# An Antibody Fv Against a DUF6922 Domain-Containing Protein, Change by Change

Target, a DUF6922 domain-containing protein: MVERMLKPGDKLPKKLRSLFWDYDLEAIDLEEDKVLIIRRVLSRGSVEDLKWLRRTIGDEEIKGFLLKTKGRGIEKRRLRFYGVIFGLPDKKVREWLKDPSRRIWDERCRG

Starting antibody Fv, VH then VL: VH: EVQLLESGGGLVQPGGSLRLSCAASGLTRNHSEMTWVRQAPGKGLEWVSGIDSKGDEIYYADSVKGRFTISRDNSKNTLYLQMNSLRAEDTAVYYCAKDRHTFYDITYWGQGTLVTVSS VL: DIQMTQSPSSLSASVGDRVTITCRSSQGTFDNNAWYQQKPEKAPQSLIYAAYFLHSGVPSRFSGSGSGTDFTLTISNLQPEDFATYYCQQALNRILTFGGGTKVEIK

Predicted complex (target, then binder):
Amino acid sequence: MVERMLKPGDKLPKKLRSLFWDYDLEAIDLEEDKVLIIRRVLSRGSVEDLKWLRRTIGDEEIKGFLLKTKGRGIEKRRLRFYGVIFGLPDKKVREWLKDPSRRIWDERCRG
Amino acid sequence: EVQLLESGGGLVQPGGSLRLSCAASGLTRNHSEMTWVRQAPGKGLEWVSGIDSKGDEIYYADSVKGRFTISRDNSKNTLYLQMNSLRAEDTAVYYCAKDRHTFYDITYWGQGTLVTVSS
Amino acid sequence: DIQMTQSPSSLSASVGDRVTITCRSSQGTFDNNAWYQQKPEKAPQSLIYAAYFLHSGVPSRFSGSGSGTDFTLTISNLQPEDFATYYCQQALNRILTFGGGTKVEIK
């Protein structure tokens, strides 16, 4: 049985404020908005933010996110790095990076 | 628990007006983006209008622009839809709904209120 | 505006079957795809958000896949309570668009 760190009503730490510039920070709930939080930390977060994410949510769930989304919205160097960290097969990551479905994300993302 | 309850539906003649209300409970003000979705009898779902938590950003389907006005009173936790110049094709069950700012999915639905536009 | 094509419009299936419902949009919508279940005379219920993720309390036999313009809802091991109408939803520029619906009927 895996003990989860997140609980209903848990608040986003203030140190992550810069990742959520387009939201009311106090409106973000760690459990309800978990998918958003994972995406923002993986796409824009620092190494310290990633350490926090791994402690708070856990590697298995982050890997599950990557497998479901195929890393869309995550820059290729970051995605390759996550492939190593979370044990994603290198062939699978290469297939994701070649998938045309990434184009809409790459064309509409702002740096 | 978020609970949404619509009211104000009824029978109205073409060209008439009607105001729908949605009483919300359990909303946090920071998670309270709201929308109206309608469903004509025997038909599918159609998005009508949305409003952000503060009432600053408002959006309408083309089919209702200029005729419908969405608004909210956050002191009463109430969402409104003012419907003017009603047409027969506006006949539908109108659902109040809370949507998620991040992914625009609807997280909670009201029970619906019927609006019938008929001469 | 986004044009949405949901297919099939209806299907017949037996308890235990795997069913697949597809939704295609005229424009790419990121992973802003959602799925809803509606039973007769009832409000819709939310199933899937962000293309892949289950709403709270939704059984794991429901799953979503796809990206861009093509999205799929799969129901594995169909149960008696799953006979309902299903709607996909896309969002672009804060405008929501629903598919035409798929009625899943008992064979």

Look at the site first. Every binder residue here carries VH or VL, counted straight along its own chain; a residue named without a chain is the target's. The starting VH sits over Tyr23, Glu26, Ala27, Ile28 and Glu32. The VL covers Phe65, Lys68, Thr69, Arg72, Ile104, Trp105 and Arg108, and pairs with Arg39. Between them lie Val35 and Leu36, a greasy strip on a helix. So one side leans acidic, the other basic, and the middle is hydrophobic.

The effect of each change is inferred from how a structure prediction model scores the interface: structures and outcomes alike are computed, not measured. Each mutant is built on the parent, the best design so far, and replaces it only if predicted to be better.

## The VH loops over Tyr23 and Ala27

Q: The first mutant carries VH Glu33Asn and VH His101Tyr. VH Glu33, in the first loop, has no lasting contact with the target; VH His101, in the third, lies against Tyr23. Is predicted binding up, down or flat?

A: Up. In the model, VH Tyr101 still covers Tyr23, reaches Ala27 and Ile28 as well, and hydrogen-bonds to the backbone of Asp24. VH Asn33 still touches nothing steadily. A larger ring that is also polar probably suits this mixed patch, though the two changes are not separated. This mutant becomes the parent.

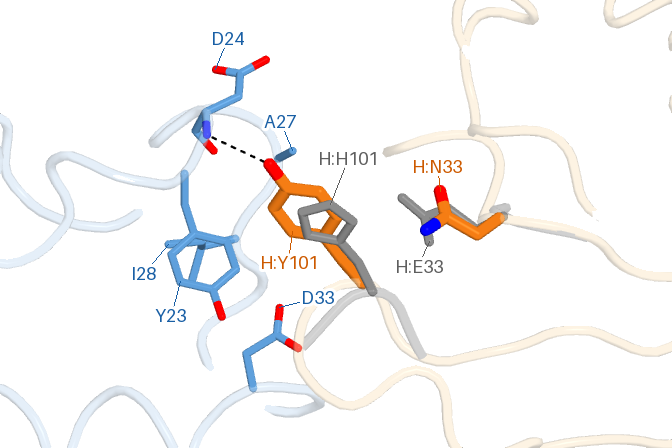
VH His101Tyr and VH Glu33Asn, with the old binder laid onto the new pose: old side chains gray, new ones orange, and target residues Tyr23, Asp24, Ala27, Ile28 and Asp33 blue. Each close-up shows one of several predicted models, with close polar atoms joined by dashes; the description keeps to bonds found in a majority of the models.

Q: Now take VH Tyr101Phe with VH Phe103Ala. VH Tyr101 has the contacts just described; VH Phe103, in the same loop, covers Val35 and Leu36. Would you call the result a stronger or a weaker binder?

A: Weaker, and by a wide margin, the model predicts. VH Phe101 keeps Tyr23 and Ala27 but loses Ile28 and the hydrogen bond. VH Ala103 leaves the greasy strip and just grazes Tyr23, and the whole pose shifts. Alanine is probably too small to cover Val35 and Leu36. The parent stays.

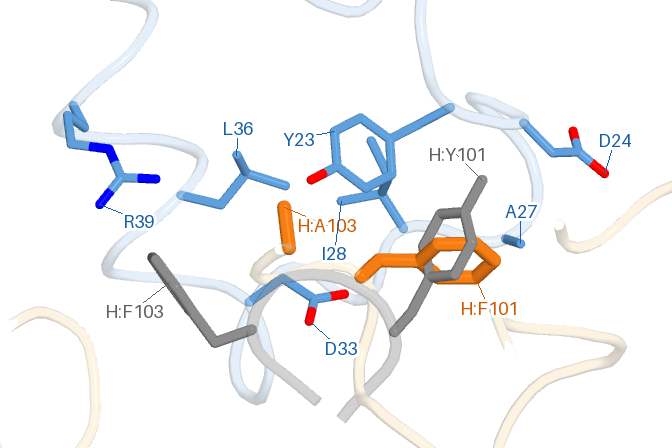
VH Tyr101Phe and VH Phe103Ala, near Tyr23, Asp24, Ala27, Ile28, Asp33, Leu36 and Arg39.

Q: Next, VH Ser53Tyr, in the second VH loop, and VL Asn32Tyr, in the first VL loop. Neither old residue holds the target steadily. Does the pair strengthen or weaken the complex?

A: It strengthens it, by prediction. VH Tyr53 hydrogen-bonds to Asp24 and rests against Ala27, while VL Tyr32 only brushes Tyr23. Tyrosine likely offers the size and polarity that this edge can use, although the pair is not split. This mutant is the new parent.

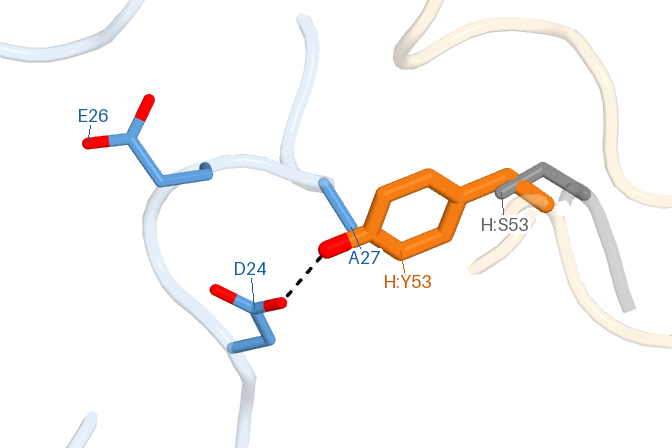
VH Ser53Tyr, with Asp24, Glu26 and Ala27.

## The second VL loop and its neighbours

Q: Cross to the VL for Tyr52Phe and Phe53Val. VL Tyr52 lies along Lys68 and Thr69 and hydrogen-bonds to Arg72; VL Phe53 covers Val35, Phe65, Lys68 and Thr69. Up, down or flat?

A: Down, steeply, in the prediction. The model cannot place either new side chain with confidence, so there are no new contacts to read. One plausible reason is that phenylalanine lacks the hydroxyl and valine the aromatic bulk. The parent holds.

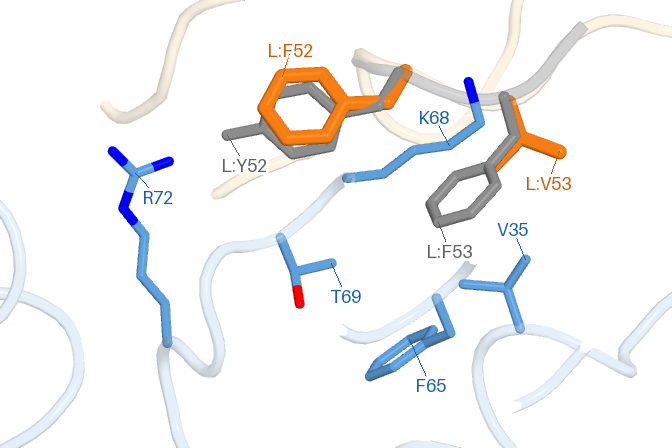
VL Tyr52Phe and VL Phe53Val, laid onto the earlier design's pose, with Val35, Phe65, Lys68, Thr69 and Arg72.

Q: What about VH Tyr101Arg with VL Asp31Thr? VH Tyr101 touches Tyr23, Ala27 and Ile28 and bonds to the backbone of Asp24. VL Asp31 forms a salt bridge with Arg39 and sits against Trp105. Stronger or weaker?

A: Much weaker, as predicted. VH Arg101 finds a salt bridge with Asp33 and a hydrogen bond to the backbone of Ala27, but leaves Tyr23. VL Thr31 keeps Trp105 and loses Arg39, probably because it has no charge to offer. The parent is unchanged.

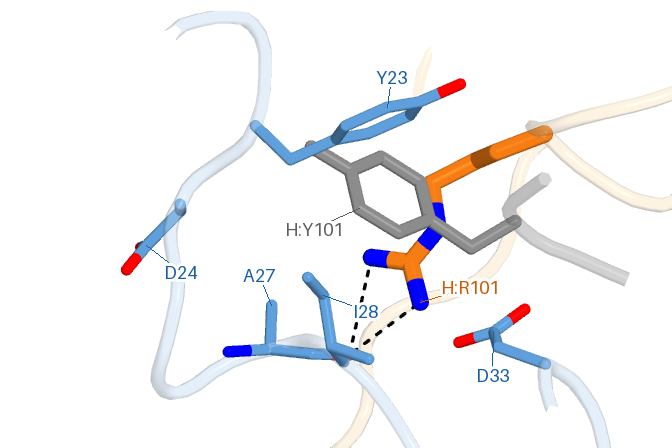
VH Tyr101Arg, with Tyr23, Asp24, Ala27, Ile28 and Asp33.

Q: Suppose VH Tyr101Phe returns, this time with VL Tyr52Leu. The old tyrosines hold the same places as before, one bonded to the backbone of Asp24, the other lying on Lys68 and Thr69 and bonded to Arg72. Does this strengthen or weaken the complex?

A: It weakens it badly, the model expects. VH Phe101 touches Tyr23 and Leu36. VL Leu52 stays on Lys68 and Thr69, and its backbone bonds to Lys68, but Arg72 is lost. The pose shifts: VH Tyr53 lets go of Asp24 and Ala27, and VH Lys98 loses its salt bridge with Glu32. Neither new side chain can hydrogen-bond, which may be part of the cost. The parent remains.

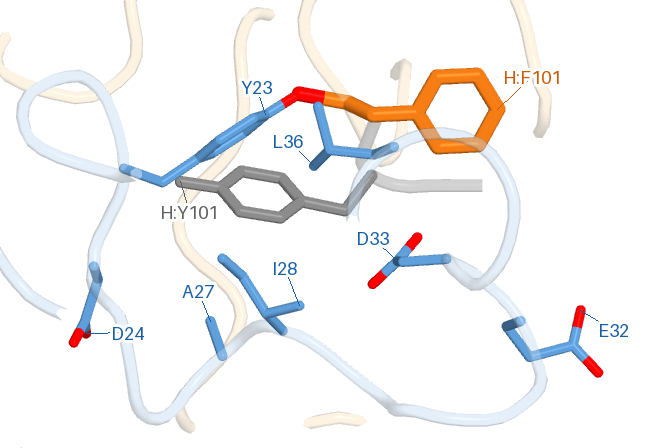
VH Tyr101Phe, with Tyr23, Asp24, Ala27, Ile28, Glu32, Asp33 and Leu36.

## The first loops and the small residue at VL 50

Q: Consider VH Asn30Tyr and VL Ala50Ile. VH Asn30 has no steady contact; VL Ala50, in the second VL loop, only skims Val35. Where does predicted binding go: up, down or flat?

A: Down, and far. Neither new residue is placed confidently, so the contacts cannot explain the drop. Added bulk at VL 50 may fit poorly, but that is a guess. The parent stands.

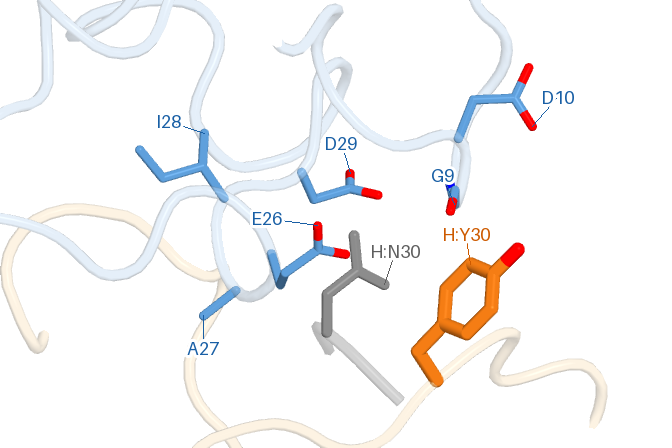
VH Asn30Tyr, laid onto the earlier design's pose, with Gly9, Asp10, Glu26, Ala27, Ile28 and Asp29.

Q: Try two positive charges: VL Tyr32Arg and VL Ala50Lys. The old residues touch lightly, VL Tyr32 on Tyr23 and VL Ala50 on Val35. A stronger binder or a weaker one?

A: Weaker by a large step, according to the prediction. Again the model gives no trustworthy position for either side chain. Arg39 and Arg108 are already positive, so repulsion is a reasonable suspicion. The parent is kept.

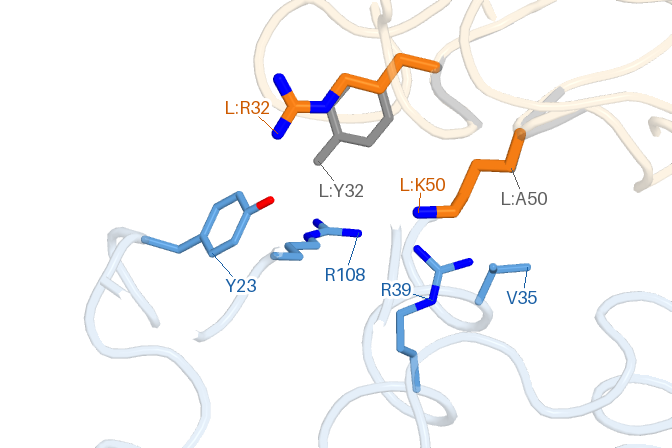
VL Ala50Lys and VL Tyr32Arg, laid onto the earlier design's pose, with Tyr23, Val35, Arg39 and Arg108.

Q: Here one change falls on each chain: VH Arg100Thr and VL Tyr52His. VH Arg100 lies against Glu32 and hydrogen-bonds to its backbone; VL Tyr52 holds Lys68, Thr69 and Arg72. Does the mutant strengthen or weaken the complex?

A: It is predicted to weaken it greatly. Neither replacement settles into a reliable pose. Threonine gives up the positive charge beside Glu32, which likely hurts, but the share due to histidine is unknown. The parent carries on.

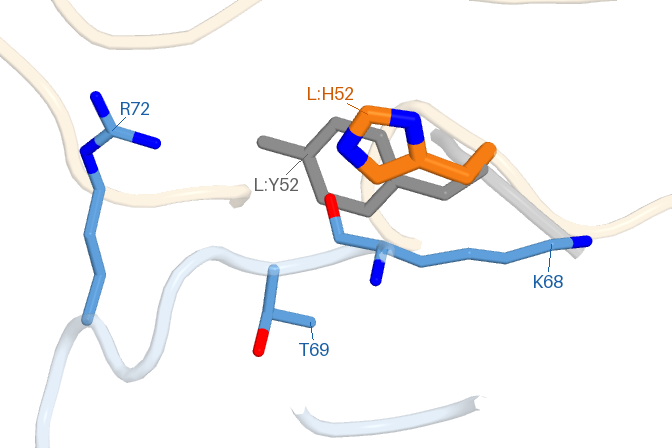
VL Tyr52His, with Lys68, Thr69 and Arg72.

Q: Can more contact make up for a lost charge? The changes are VL Asp31Tyr and VL Ala50Met. VL Asp31 pairs with Arg39 and touches Trp105; VL Ala50 barely meets Val35. Up, down or flat?

A: Down, heavily, in the model. VL Tyr31 spreads over Arg39, Thr69, Arg72 and Trp105 and bonds to the backbone of Arg72, while VL Met50 reaches Val35 and Arg39. Yet the pose shifts, and VH Tyr53 and VH Lys98 lose their holds on Asp24, Ala27 and Glu32. Losing the negative charge opposite Arg39 is a likely factor. The parent stays put.

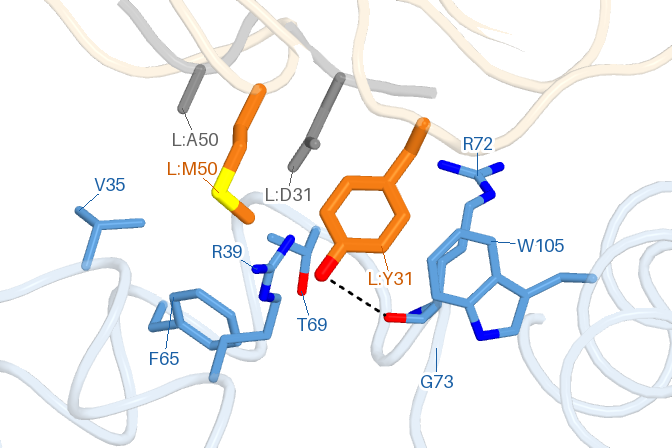
VL Asp31Tyr and VL Ala50Met, with Val35, Arg39, Phe65, Thr69, Arg72, Gly73 and Trp105.

Q: Back on the VH, take Asn30Asp and Tyr101Thr. VH Asn30 touches nothing steadily; VH Tyr101 still covers Tyr23, Ala27 and Ile28 and bonds to the backbone of Asp24. Stronger or weaker?

A: Far weaker, by prediction. Neither new residue keeps a steady contact, the pose shifts, and VH Tyr53 and VH Lys98 lose their partners. Threonine is probably too small to do the tyrosine's work. The parent is not replaced.

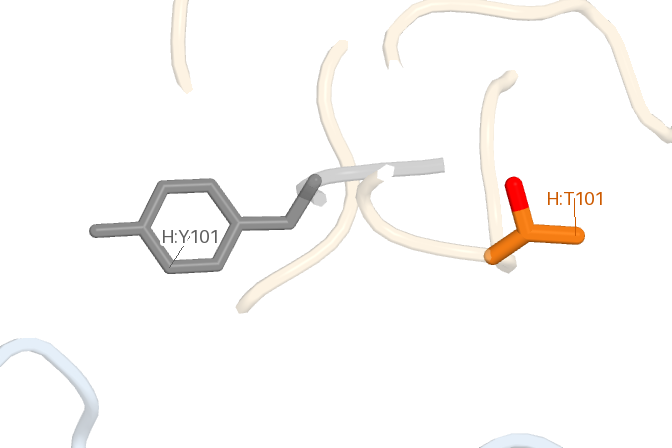
VH Tyr101Thr, with the old binder laid onto the new pose; no target residue is close enough to be drawn.

## The third VH loop, from Val35 to Asp33

Q: The next mutant has VH Phe103Tyr and VH Thr107Asn. VH Phe103 covers Val35 and Leu36; VH Thr107, at the loop's far end, merely grazes Glu32. Does this strengthen or weaken the complex?

A: It strengthens it, the model predicts. VH Tyr103 keeps both hydrophobic neighbours, VH Asn107 hydrogen-bonds to Glu32, and the backbone of VH Thr102 gains a bond to Asp33. A polar amide probably suits acidic Glu32, though the changes come together. This mutant becomes the parent.

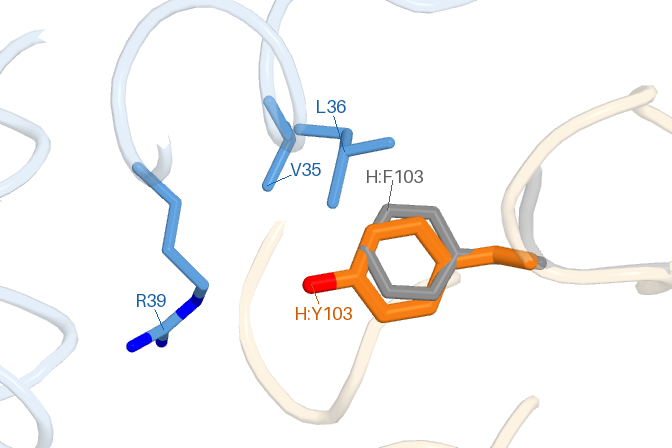
VH Phe103Tyr, with Val35, Leu36 and Arg39.

Q: How about VH Asp52Asn and VH Thr102Ser? VH Asp52 has no steady contact. VH Thr102 touches Tyr23, Asp33 and Leu36, and both its side chain and its backbone hydrogen-bond to Asp33. Up, down or flat?

A: Flat, as predicted. VH Ser102 keeps both bonds to Asp33 and stays near Leu36, losing only Tyr23. Serine has the same hydroxyl, which may be why little changes. The parent keeps its place.

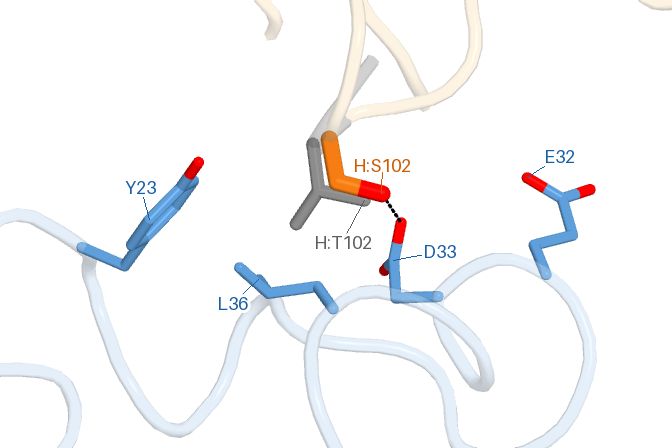
VH Thr102Ser, with Tyr23, Glu32, Asp33 and Leu36.

## Both flanks of the site

Q: Return to the VL for Tyr52Lys and Phe53Ser. Together the old pair covers Val35, Phe65, Lys68 and Thr69 and bonds to Arg72. Would this be a stronger or a weaker binder?

A: A much weaker one, the prediction says. Neither side chain can be placed with confidence. Lysine adds positive charge next to Lys68 and Arg72, so repulsion is likely. The parent is retained.

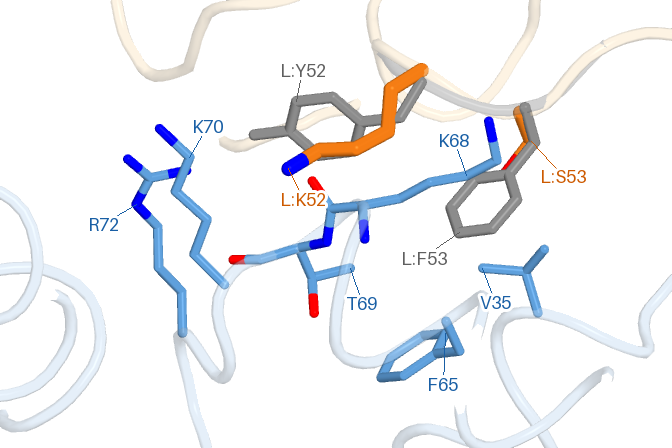
VL Tyr52Lys and VL Phe53Ser, laid onto the earlier design's pose, with Val35, Phe65, Lys68, Thr69, Lys70 and Arg72.

Q: Keep VL Phe53Ser, but pair it with VH Thr28Ser. VH Thr28 rests against Pro8; VL Phe53 has its usual four neighbours. Does the complex gain or lose strength?

A: It loses some: predicted weaker, but less drastically than the previous mutant. VH Ser28 lets go of Pro8, and VL Ser53 only skims Val35, though VL Ala50 moves in against it. Serine is probably too small and polar to cover this greasy ground. The parent stays.

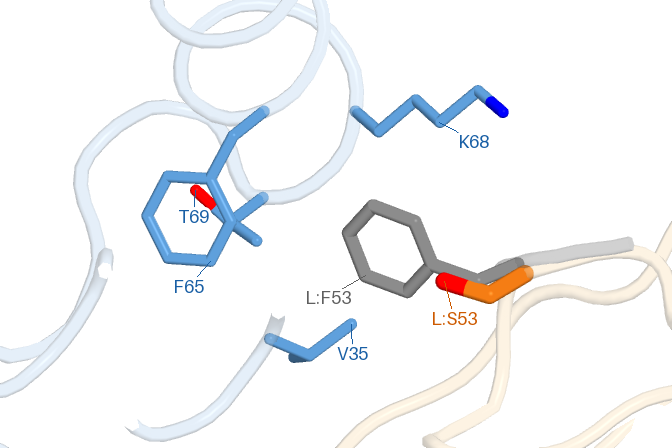
VL Phe53Ser, with Val35, Phe65, Lys68 and Thr69.

Q: Now VH Tyr103Val and VL Phe30Tyr. VH Tyr103 covers Val35 and Leu36; VL Phe30 sits on Ile104, Trp105 and Arg108. Up, down or flat?

A: Down, plainly, in the prediction. VL Tyr30 keeps all three neighbours, but VH Val103 has no steady contact. Valine likely lacks the size to reach the strip, though the pair is not separated. The parent survives.

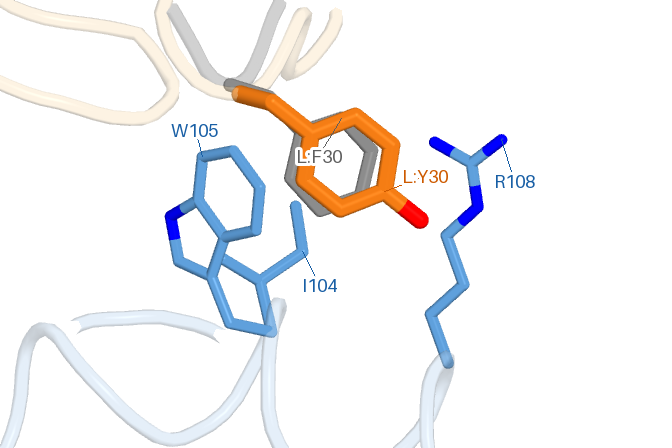
VL Phe30Tyr, with Ile104, Trp105 and Arg108.

Q: Then VH Tyr101Val and VL Phe30Leu. The tyrosine holds Tyr23, Ala27, Ile28 and the backbone of Asp24; the phenylalanine holds Ile104, Trp105 and Arg108. Stronger or weaker?

A: Neither; the model puts it level with the parent. VL Leu30 keeps its three neighbours, so a greasy side chain may be enough there. VH Val101 keeps only Tyr23, and VH Arg29 gains a bond to the backbone of Gly9. The contacts do not really explain why losing the tyrosine costs so little here. The parent is not displaced.

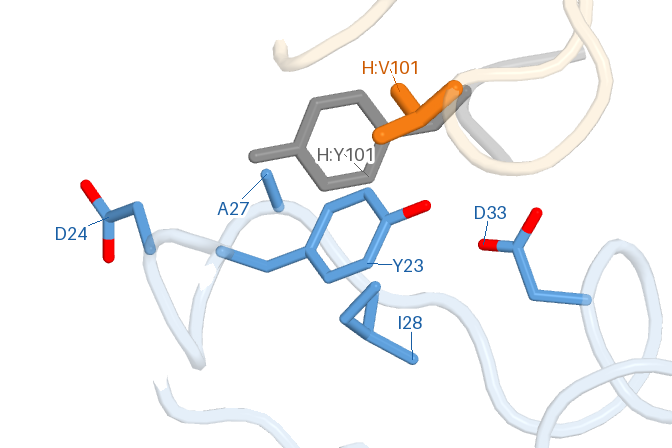
VH Tyr101Val, with Tyr23, Asp24, Ala27, Ile28 and Asp33.

Q: Finally for this loop, VH Tyr101Ala and VH Thr102Val. VH Tyr101 is as before; VH Thr102 touches Tyr23, Asp33 and Leu36 and bonds twice to Asp33. Does the mutant strengthen or weaken the complex?

A: It weakens it severely, by prediction. VH Ala101 touches only Ala27. VH Val102 keeps its neighbours but loses both bonds to Asp33; valine has no hydroxyl, which probably matters. The parent stands.

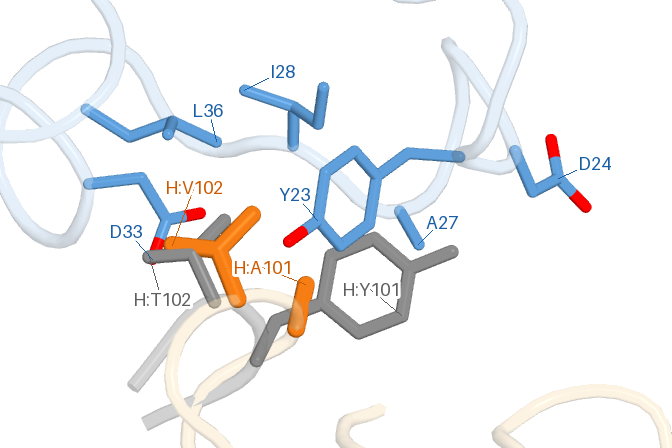
VH Thr102Val and VH Tyr101Ala, with Tyr23, Asp24, Ala27, Ile28, Asp33 and Leu36.

## The whole interface

The best design is therefore the mutant with VH Phe103Tyr and VH Thr107Asn. It also carries VH Glu33Asn, VH Ser53Tyr, VH His101Tyr and VL Asn32Tyr, and is predicted to bind far more strongly than the start. Whether it truly binds is unknown.

Final design, VH then VL: VH: EVQLLESGGGLVQPGGSLRLSCAASGLTRNHSNMTWVRQAPGKGLEWVSGIDYKGDEIYYADSVKGRFTISRDNSKNTLYLQMNSLRAEDTAVYYCAKDRYTYYDINYWGQGTLVTVSS VL: DIQMTQSPSSLSASVGDRVTITCRSSQGTFDYNAWYQQKPEKAPQSLIYAAYFLHSGVPSRFSGSGSGTDFTLTISNLQPEDFATYYCQQALNRILTFGGGTKVEIK

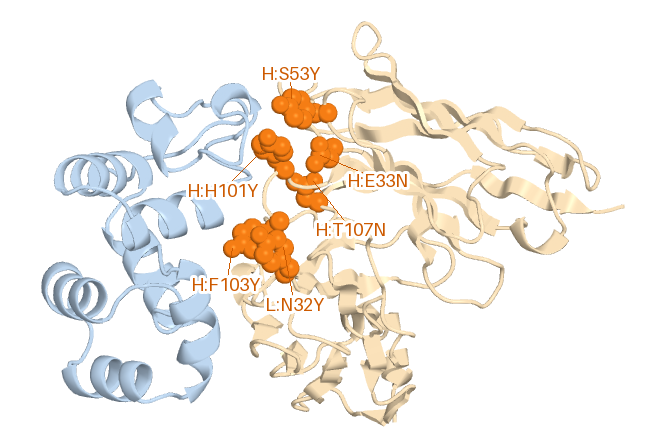
The whole final complex, target pale blue and binder pale orange, with the side chains that differ from the start as orange spheres.

## What this target wants from a binder

The predictions favor an aromatic residue at VH 103, over Val35 and Leu36: phenylalanine and tyrosine both serve, while mutants with alanine or valine there fall. At VL 53, phenylalanine covers the same strip and Phe65, and mutants with valine or serine do worse. VL 30 needs something hydrophobic against Ile104 and Trp105, and leucine seems to serve as well as phenylalanine.

Polar and charged partners matter at the edges. Keep tyrosine at VL 52, by Lys68 and Arg72: every mutant that replaces it drops sharply, though always with a second change. Keep aspartate at VL 31, facing Arg39. On the acidic side, the predictions favor arginine at VH 100 and asparagine at VH 107 near Glu32, and a small hydroxyl residue at VH 102 for Asp33.

Tyrosine at VH 53 suits Asp24 and Ala27. At VH 101 it is the favored choice, but not a strict need, since one mutant with valine holds level.

Avoid larger side chains at VL 50 and extra positive charge on the VL side. Treat both warnings with some doubt, because those changes were only ever modelled in pairs.